# Refining an antibody against a staphylococcal holo-ACP synthase

The target is holo-[acyl-carrier-protein] synthase from Staphylococcus epidermidis, an enzyme that activates the carrier protein of fatty acid synthesis.

Target sequence: MIYGIGIDLIEIERIKNLQNQTKFIERILTIEERDKLNQYTHEQRRLEFLAGRFTVKEAFSKALGTGLGKSVSFQDINCYNDALGKPCIDYPGFYTHVSITHTENYAMSQVILEKNE

The site combines a loop running from Asp90 to Gly93 with nearby helices, strands and the C-terminal tail. The binder is an antibody Fv.

Starting design: VH: EVQLQQSGPELVKPGASVKMSCKASGYTFTGSTTHWVKQKPGQGLEWIGFILPGADYIKYNEKFKGKATLTSDKSSSTAYMELSSLTSKDSAVYYCARHPPPGRGLKYWGQGTTLTVSS VL: DVLMTQTPLSLPVSLGDQASISCRSSQSLLRRNGNNFLEWYLQKPGQSPKLLIYKATNRESGVPDRFSGSGSGTDFTLKISRVEAEDLGVYYCFQSLNGRYTFGGGTKLEIK

Here is the predicted structure of the unmutated complex.
Amino acid sequence: MIYGIGIDLIEIERIKNLQNQTKFIERILTIEERDKLNQYTHEQRRLEFLAGRFTVKEAFSKALGTGLGKSVSFQDINCYNDALGKPCIDYPGFYTHVSITHTENYAMSQVILEKNE
Amino acid sequence: EVQLQQSGPELVKPGASVKMSCKASGYTFTGSTTHWVKQKPGQGLEWIGFILPGADYIKYNEKFKGKATLTSDKSSSTAYMELSSLTSKDSAVYYCARHPPPGRGLKYWGQGTTLTVSS
Amino acid sequence: DVLMTQTPLSLPVSLGDQASISCRSSQSLLRRNGNNFLEWYLQKPGQSPKLLIYKATNRESGVPDRFSGSGSGTDFTLKISRVEAEDLGVYYCFQSLNGRYTFGGGTKLEIK
Repeated sequence: MIYGIGIDLIEIERIKNLQNQTKFIERILTIEERDKLNQYTHEQRRLEFLAGRFTVKEAFSKALGTGLGKSVSFQDINCYNDALGKPCIDYPGFYTHVSITHTENYAMSQVILEKNE
Repeated sequence: EVQLQQSGPELVKPGASVKMSCKASGYTFTGSTTHWVKQKPGQGLEWIGFILPGADYIKYNEKFKGKATLTSDKSSSTAYMELSSLTSKDSAVYYCARHPPPGRGLKYWGQGTTLTVSS
Repeated sequence: DVLMTQTPLSLPVSLGDQASISCRSSQSLLRRNGNNFLEWYLQKPGQSPKLLIYKATNRESGVPDRFSGSGSGTDFTLKISRVEAEDLGVYYCFQSLNGRYTFGGGTKLEIK
């Protein structure tokens, strides 16, 4: 049974135009995700990755129904890719389904939380 | 600071019921599953069940269905476990624990509630 | 239910030794996403359990790097490269597959 669905969309330019992108990265990404980000050298690819990880965490919190903040912070959510390259978030007690997409100008993510019954 | 404060020790007679509490603070109570774990004296840990407070999502270990009932009160951020038809086999320390979403495990534990069932 | 078997039940060591604790599950804990839903906990005398390792290999914040988890599927190992006095207690493996949760029987790490 589906517990919740969340979706989030961002203009990549909003991330590109931040005054302090380093501070944003430190707030949004886990250490594991920052290590992955640092493997990219091309600016557009770095922005796409960062926007994808931002939107997926927003989508996760919407699917949970709590939003980000007191209950779930950006640092509590680690998004990684499996052997097939599929984005994943682990949450025992649920089947989590994650999809991340982007264009040159936008990134979007969807998260479905399914009860493990 | 995340804290789980459990109710005090209980001494009860066989056949009675007991309801113990786990008061949460430092996080949004309805955003995390709350788990209950039994430990008999000198023995290992045994998972009882979890509740996602405010949601219609409760899971039990089959061994504890009919023995344990999990409830919560959102307004007081308190999880409850009621144990019924008590016998000496129910004498144990009972822990509550928080599983922060998403999954890193049972990171936060209460101090435990000691239940003694004796005649 | 998933049965979790730990060996040994008791592990006497000297301080500074390497320690190795085994955990075997009756079903694979490996998910399609490549993660194993296996955790390690330490319970010191008179204390609540504390999370050490999650997803079989990831150390929780504040856990010393002398602790390492390994394994996949049905066979898992917790290693302590150099045992210190603060490491003594009972170690439990724990599986969280699909919201069904089982502890192993425990392994007591104690001084020879």

Numbering is sequential along each chain. Antibody residues are marked VH or VL, and unmarked residues belong to the target. All structures and effects on binding are computed, with an interface score standing in for experiment. Each step modifies the incumbent, the best design so far.

## Step 1: VH positions 28, 52 and 57

With asparagine in place of VH Thr28, isoleucine in place of VH Leu52 and leucine in place of VH Tyr57, the design is far inferior by the score. Originally, the threonine touches Ser71 and the leucine Phe94. The tyrosine lies against Gly93, Phe94 and Lys115 and hydrogen-bonds to the backbones of Gly93 and Asn116, which a leucine side chain cannot do. The variant has no reliable pose, so its contacts are unknown.

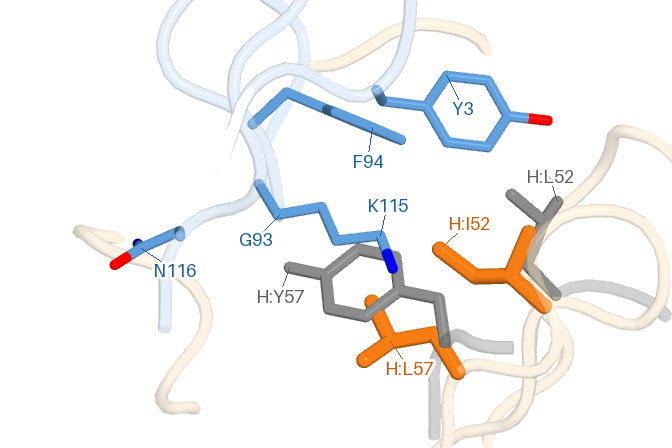
Leucine at VH 57 and isoleucine at VH 52 are overlaid on the earlier pose near Gly93, Phe94 and Lys115, with old side chains gray, new ones orange and target residues blue. Each close-up shows one of several predicted models, with close polar atoms joined by dashes; the text follows the consensus of the predictions, so the two can differ.

## Step 2: VH positions 56, 57 and 102

Glutamate in place of VH Asp56, leucine in place of VH Tyr57 and phenylalanine in place of VH Pro102 bring a large predicted loss. The aspartate only grazes Lys115, but the proline rests on Asp76, Ile77 and Tyr91. Losing its rigidity along with the tyrosine's hydroxyl may explain why no convincing complex emerges.

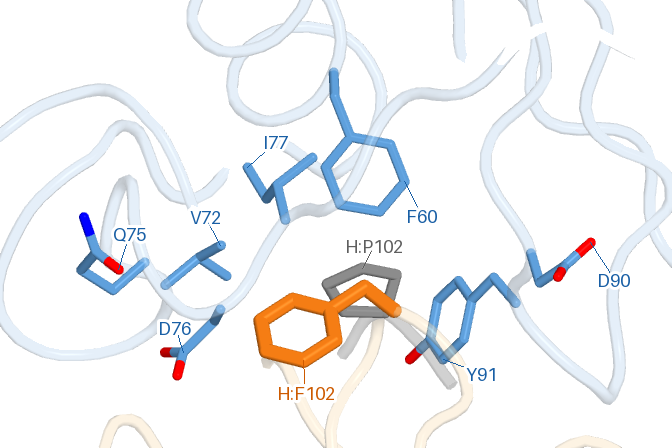
Phenylalanine at VH 102 is overlaid on the earlier pose near Asp76, Ile77 and Tyr91.

## Step 3: VH position 101 and VL position 37

Alanine in place of VH Pro101 and serine in place of VL Phe37 make binding much less likely, by the model. The original rings cover Tyr91 and Asp90, respectively. Smaller side chains probably leave both neighbors poorly covered, though the placement is too uncertain to tell.

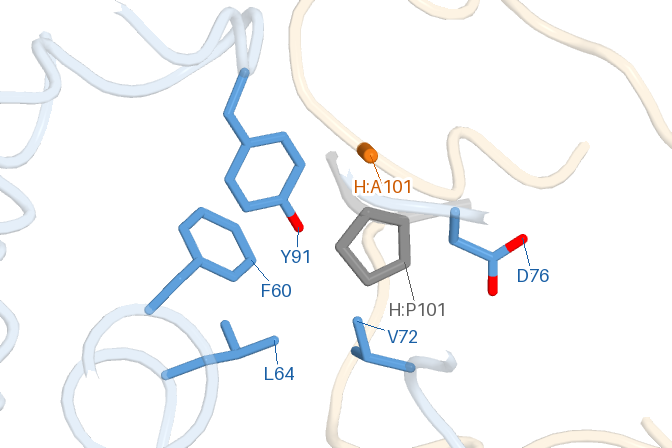
Alanine at VH 101 is overlaid on the earlier pose near Asp76 and Tyr91.

## Step 4: VH position 101 and VL positions 33 and 35

For valine in place of VH Pro101, glycine in place of VL Asn33 and tyrosine in place of VL Asn35, the predicted effect is strongly negative. Both asparagines hydrogen-bond to Tyr80 and Asp90 in the incumbent. Glycine has no side chain to offer, tyrosine is much longer, and valine lacks proline's backbone constraint. The model settles on no pose.

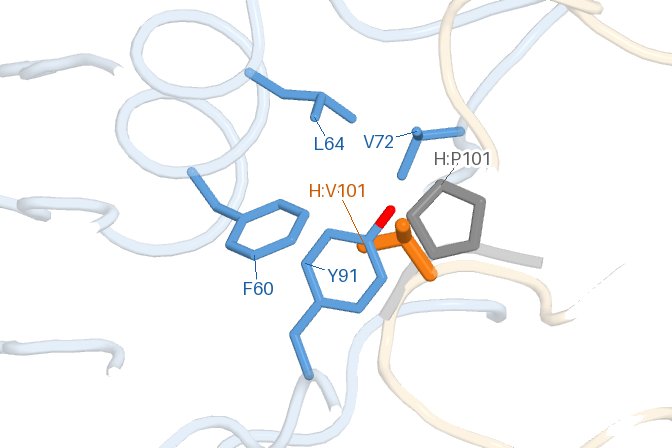
Valine at VH 101 is overlaid on the earlier pose near Leu64 and Tyr91.

## Step 5: VH position 52

Valine in place of VH Leu52 is inferior by the score, and the pose becomes uncertain. This single change isolates the position. Leucine reaches Phe94, and a shorter side chain that branches next to the backbone plausibly fits that ring less well.

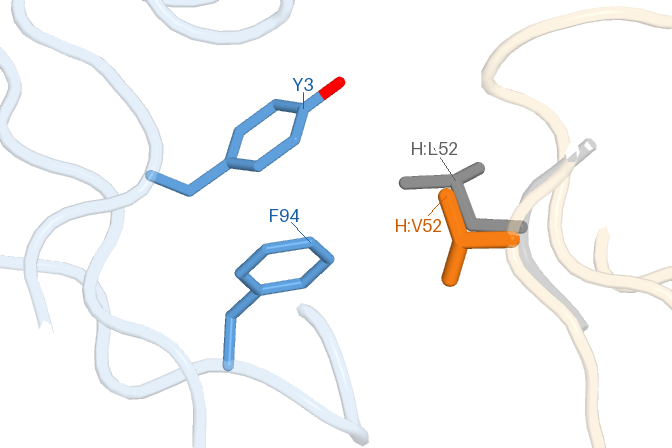
Valine at VH 52 is overlaid on the earlier pose near Tyr3 and Phe94.

## Step 6: VH positions 52 and 57 and VL position 55

A large predicted loss follows from tryptophan in place of VH Leu52 and isoleucine in place of both VH Tyr57 and VL Lys55. Isoleucine can reproduce neither the tyrosine's hydrogen bonds nor the lysine's salt bridge to Asp90, and tryptophan may crowd Phe94. Without a dependable pose, these remain inferences.

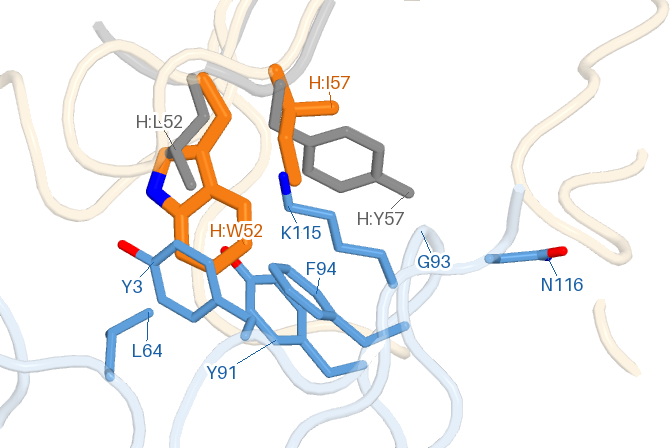
Tryptophan at VH 52 and isoleucine at VH 57 are overlaid on the earlier pose near Gly93, Phe94 and Lys115.

## Step 7: VH positions 27, 28 and 52

Phenylalanine in place of VH Tyr27, serine in place of VH Thr28 and isoleucine in place of VH Leu52 are far inferior by the score. The tyrosine has no steady target contact, while the other two meet Ser71 and Phe94. Isoleucine branches like valine and may share its difficulty, but the unresolved pose leaves the cause open.

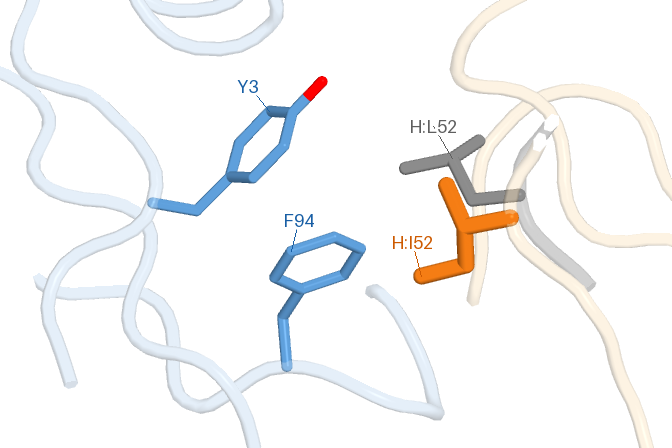
Isoleucine at VH 52 is overlaid on the earlier pose near Tyr3 and Phe94.

## Step 8: VH position 31 and VL positions 37 and 97

Serine in place of VH Gly31, tyrosine in place of VL Phe37 and asparagine in place of VL Leu97 bring a predicted gain. VH 31 goes from glancing contacts to a backbone hydrogen bond with Tyr91. The tyrosine keeps a ring against Asp90 and adds a hydrogen bond, a natural role for a hydroxyl beside a carboxylate. VL 97 loses its faint contact with Asn116. Credit cannot be divided, and all three enter the incumbent.

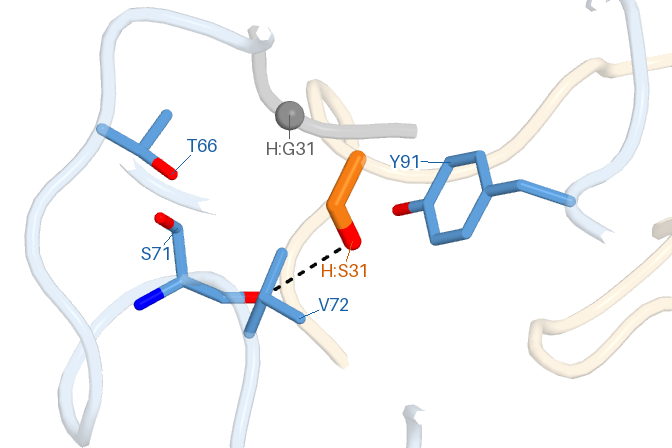
Serine at VH 31 is shown with Thr66, Ser71 and Tyr91.

## Step 9: VH position 100 and VL positions 31 and 32

Given leucine in place of VH Pro100, histidine in place of VL Arg31 and glutamine in place of VL Arg32, the model finds binding much less likely. The proline and VL Arg32 only brush Pro92 and Asp82, whereas VL Arg31 lies against Tyr95. Altered loop shape or lost reach and charge could matter, but no trustworthy pose distinguishes them.

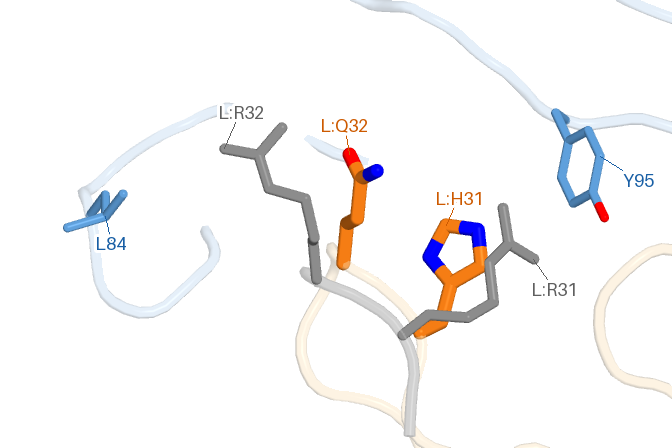
Histidine at VL 31 and glutamine at VL 32 are overlaid on the earlier pose near Leu84 and Tyr95.

## Step 10: VH positions 33 and 103 and VL position 35

The predicted effect is strongly negative for glutamine in place of VH Thr33, methionine in place of VH Gly103 and tyrosine in place of VL Asn35. The small VH residues skim Pro92, and the asparagine hydrogen-bonds to Tyr80. Every replacement is larger, so crowding is plausible, although the pose is uncertain.

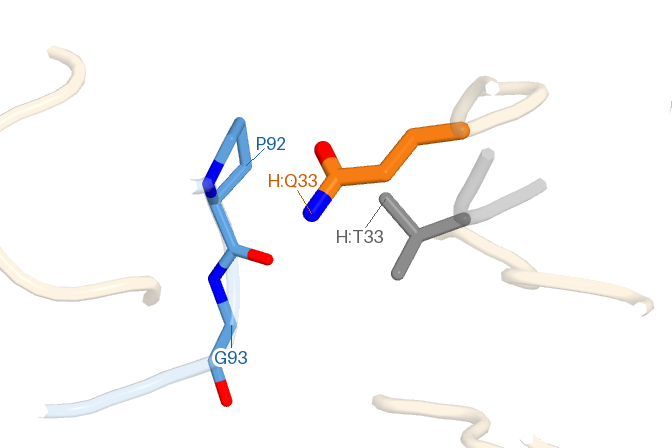
Glutamine at VH 33 is shown with Pro92 and Gly93.

## Step 11: VH positions 30 and 99

Alanine in place of VH Thr30 and phenylalanine in place of VH His99 are superior by the score. VH 30 has no steady contact before or after. VH 99 stays against Pro92, whose nonpolar ring may suit phenylalanine better than histidine. Elsewhere, VL Asn97 and VL Gly99 gain backbone hydrogen bonds to Asn116. Both changes carry forward.

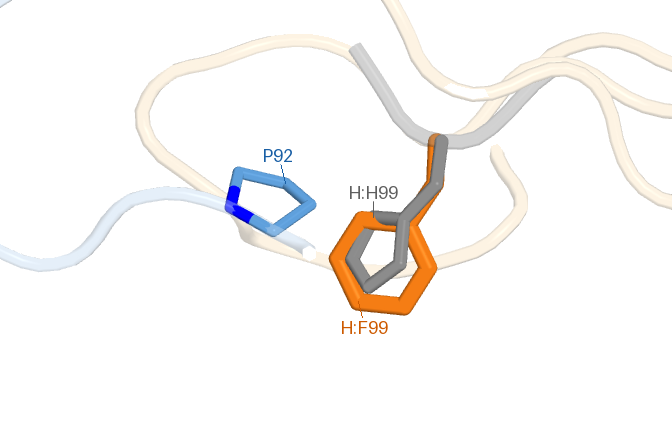
Phenylalanine at VH 99 is shown with Pro92.

## Step 12: VH positions 52 and 99 and VL position 55

Phenylalanine in place of VH Leu52, leucine in place of VH Phe99 and arginine in place of VL Lys55 produce a predicted loss. VH 52 now reaches Leu64 as well as Phe94, VH 99 still meets Pro92, and VL Asn33 gains packing against Tyr80. However, arginine hardly reaches Asp90, so the salt bridge disappears despite the conserved charge. The hydrogen bonds from VL Asn35 to Tyr80 and from VL 97 and 99 to Asn116 also vanish, probably outweighing the added packing.

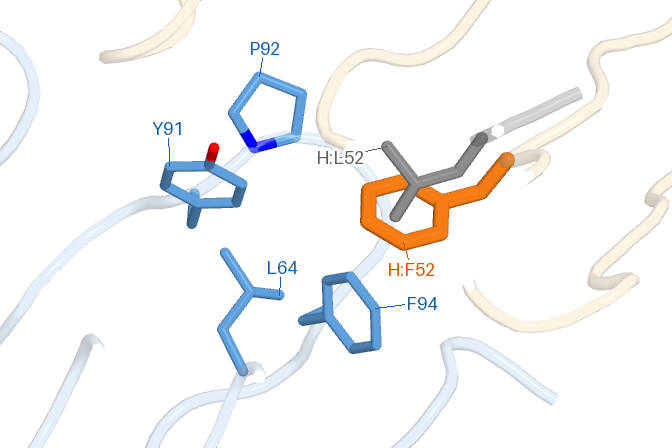
Phenylalanine at VH 52 is shown with Leu64 and Phe94.

## Step 13: VH positions 28 and 54 and VL position 98

With asparagine in place of VH Thr28, serine in place of VH Gly54 and histidine in place of VL Asn98, the design is more likely to bind, by the model. The asparagine trades packing on Ser71 for hydrogen bonds to Asp76 and the Lys70 backbone. VH 54, previously without steady contact, now meets Ser71, and VH Ser31 gains packing and a hydrogen bond with Asp76. VL 98 remains marginal. Small polar groups seem to suit this edge of the site, and all three are kept.

The asparagine also appeared in step 1, a reminder that a combination's result is no verdict on each member.

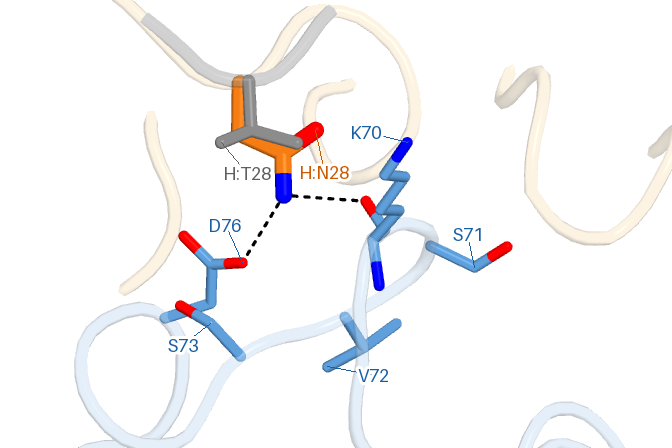
Asparagine at VH 28 is shown with Lys70, Ser71 and Asp76, with the old binder overlaid on the new pose.

## Step 14: VH positions 99, 101 and 102

Leucine in place of VH Phe99, tryptophan in place of VH Pro101 and arginine in place of VH Pro102 give a large predicted loss. Leucine retains the Pro92 contact. Tryptophan keeps Asp76 and adds Thr30, Gln75 and Asn78 but leaves Tyr91, while arginine exchanges packing on Asn78 for a salt bridge to Glu32. These contacts alone do not explain the result, though the prolines may be holding CDR-H3 in shape.

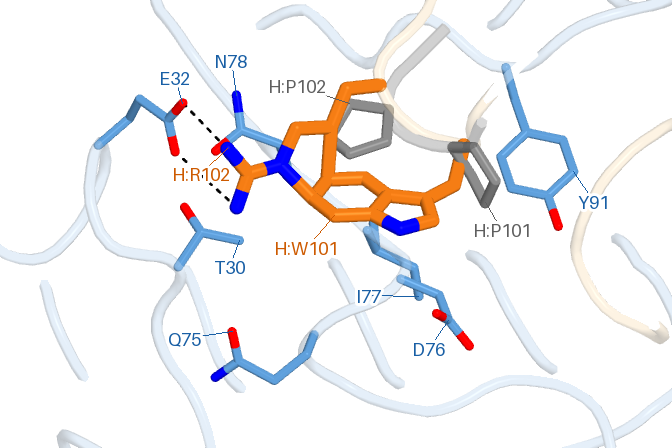
Tryptophan at VH 101 and arginine at VH 102 are shown with Glu32, Asp76, Asn78 and Tyr91.

## Step 15: VH position 104 and VL position 37

The design with proline in place of VH Arg104 and asparagine in place of VL Tyr37 is far inferior by the score. The arginine's salt bridge to Glu32 goes, as do the tyrosine's packing and hydrogen bond with Asp90. Neither replacement makes steady contact, suggesting that these acidic residues need partners with reach.

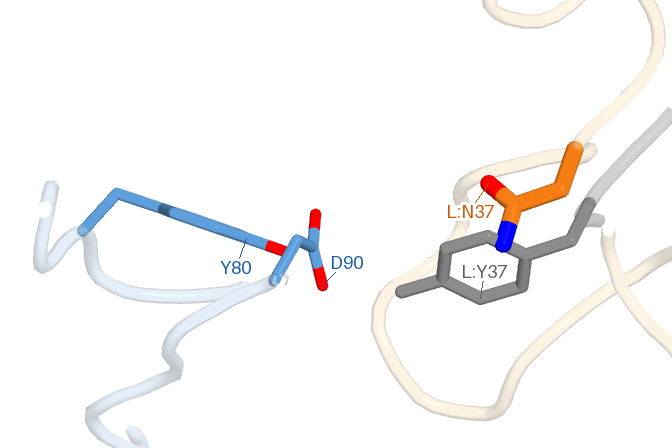
Asparagine at VL 37 is shown with Tyr80 and Asp90.

## Step 16: VH position 55

Isoleucine in place of VH Ala55 has a positive predicted effect. Alanine merely grazes Tyr3 and Leu64, whereas isoleucine nestles against both and takes over the Phe94 contact from VH Leu52. This isolated change appears to fill a hydrophobic patch more completely, and it joins the incumbent.

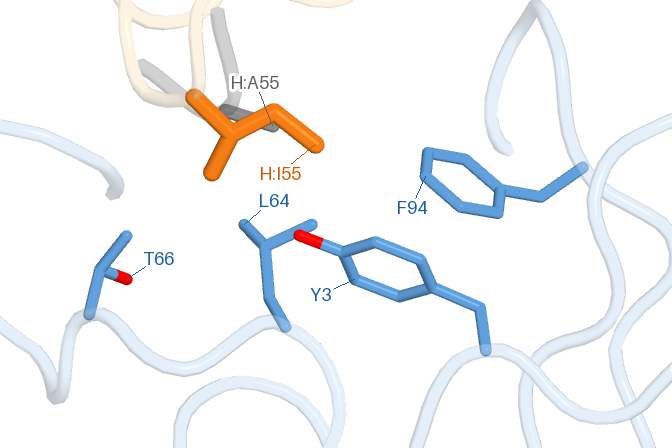
Isoleucine at VH 55 is shown with Tyr3, Leu64 and Phe94.

## Step 17: VH positions 28, 31 and 57

Tyrosine in place of VH Asn28, aspartate in place of VH Ser31 and histidine in place of VH Tyr57 make binding much less likely, by the model. The original residues hydrogen-bond to the Lys70 backbone, Asp76 and the Gly93 backbone, respectively. The new aspartate could be repelled by Asp76, and histidine is shorter than the tyrosine it replaces, but no credible pose confirms either explanation.

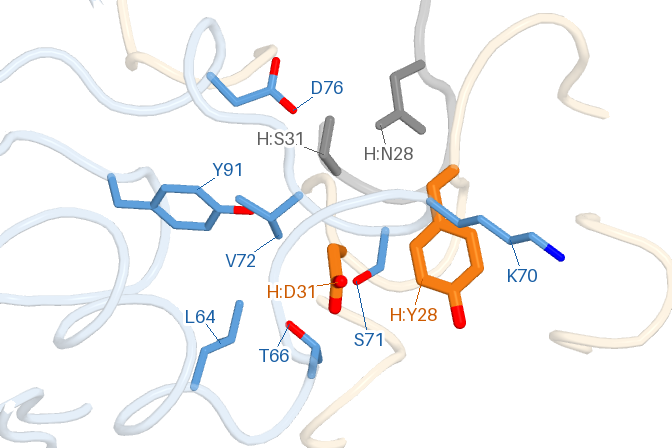
Aspartate at VH 31 and tyrosine at VH 28 are shown with Lys70, Asp76 and Tyr91.

## The resulting design

The best design is the incumbent from step 16, which also carries the changes of steps 8, 11 and 13. It is far superior to the start by the score, and its interface is confidently predicted.

Final design: VH: EVQLQQSGPELVKPGASVKMSCKASGYNFASSTTHWVKQKPGQGLEWIGFILPSIDYIKYNEKFKGKATLTSDKSSSTAYMELSSLTSKDSAVYYCARFPPPGRGLKYWGQGTTLTVSS VL: DVLMTQTPLSLPVSLGDQASISCRSSQSLLRRNGNNYLEWYLQKPGQSPKLLIYKATNRESGVPDRFSGSGSGTDFTLKISRVEAEDLGVYYCFQSNHGRYTFGGGTKLEIK

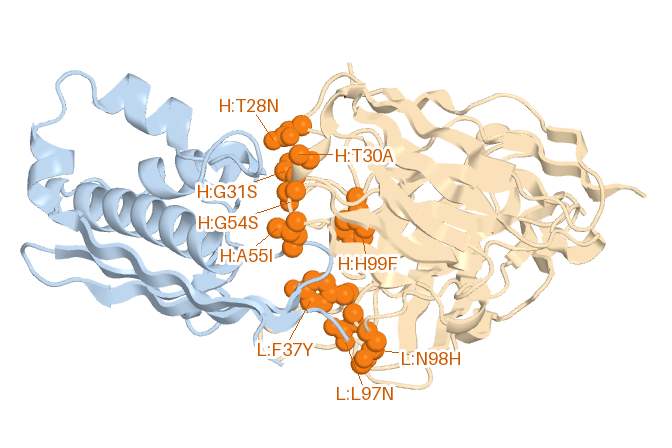
The final complex shows the target in pale blue, the binder in pale orange and side chains that differ from the start as orange spheres.

## What this target wants

The predictions favor hydrophobic packing around Pro92 and Phe94: phenylalanine at VH 99 on Pro92, isoleucine at VH 55 against Tyr3, Leu64 and Phe94, and leucine retained at VH 52. Tyrosine at VH 57 supplies both a ring and a hydrogen bond to the Gly93 backbone. The support is most direct at VH 52 and 55, which were changed alone.

Around this core, they favor well-placed polar partners. Asp90 takes tyrosine at VL 37 and lysine at VL 55, Glu32 takes arginine at VH 104, and Tyr80 takes asparagines at VL 33 and 35. Asparagine at VH 28 and serines at VH 31 and 54 suit Lys70, Asp76 and Ser71, while the CDR-L3 backbone holds Asn116.

Judging mostly from combined changes, the predictions disfavor replacing the prolines at VH 100 to 102, removing the ring at VL 37, adding bulk at VL 35 and placing a negative charge beside Asp76. Extra contacts are not expected to help when they cost established hydrogen bonds or salt bridges.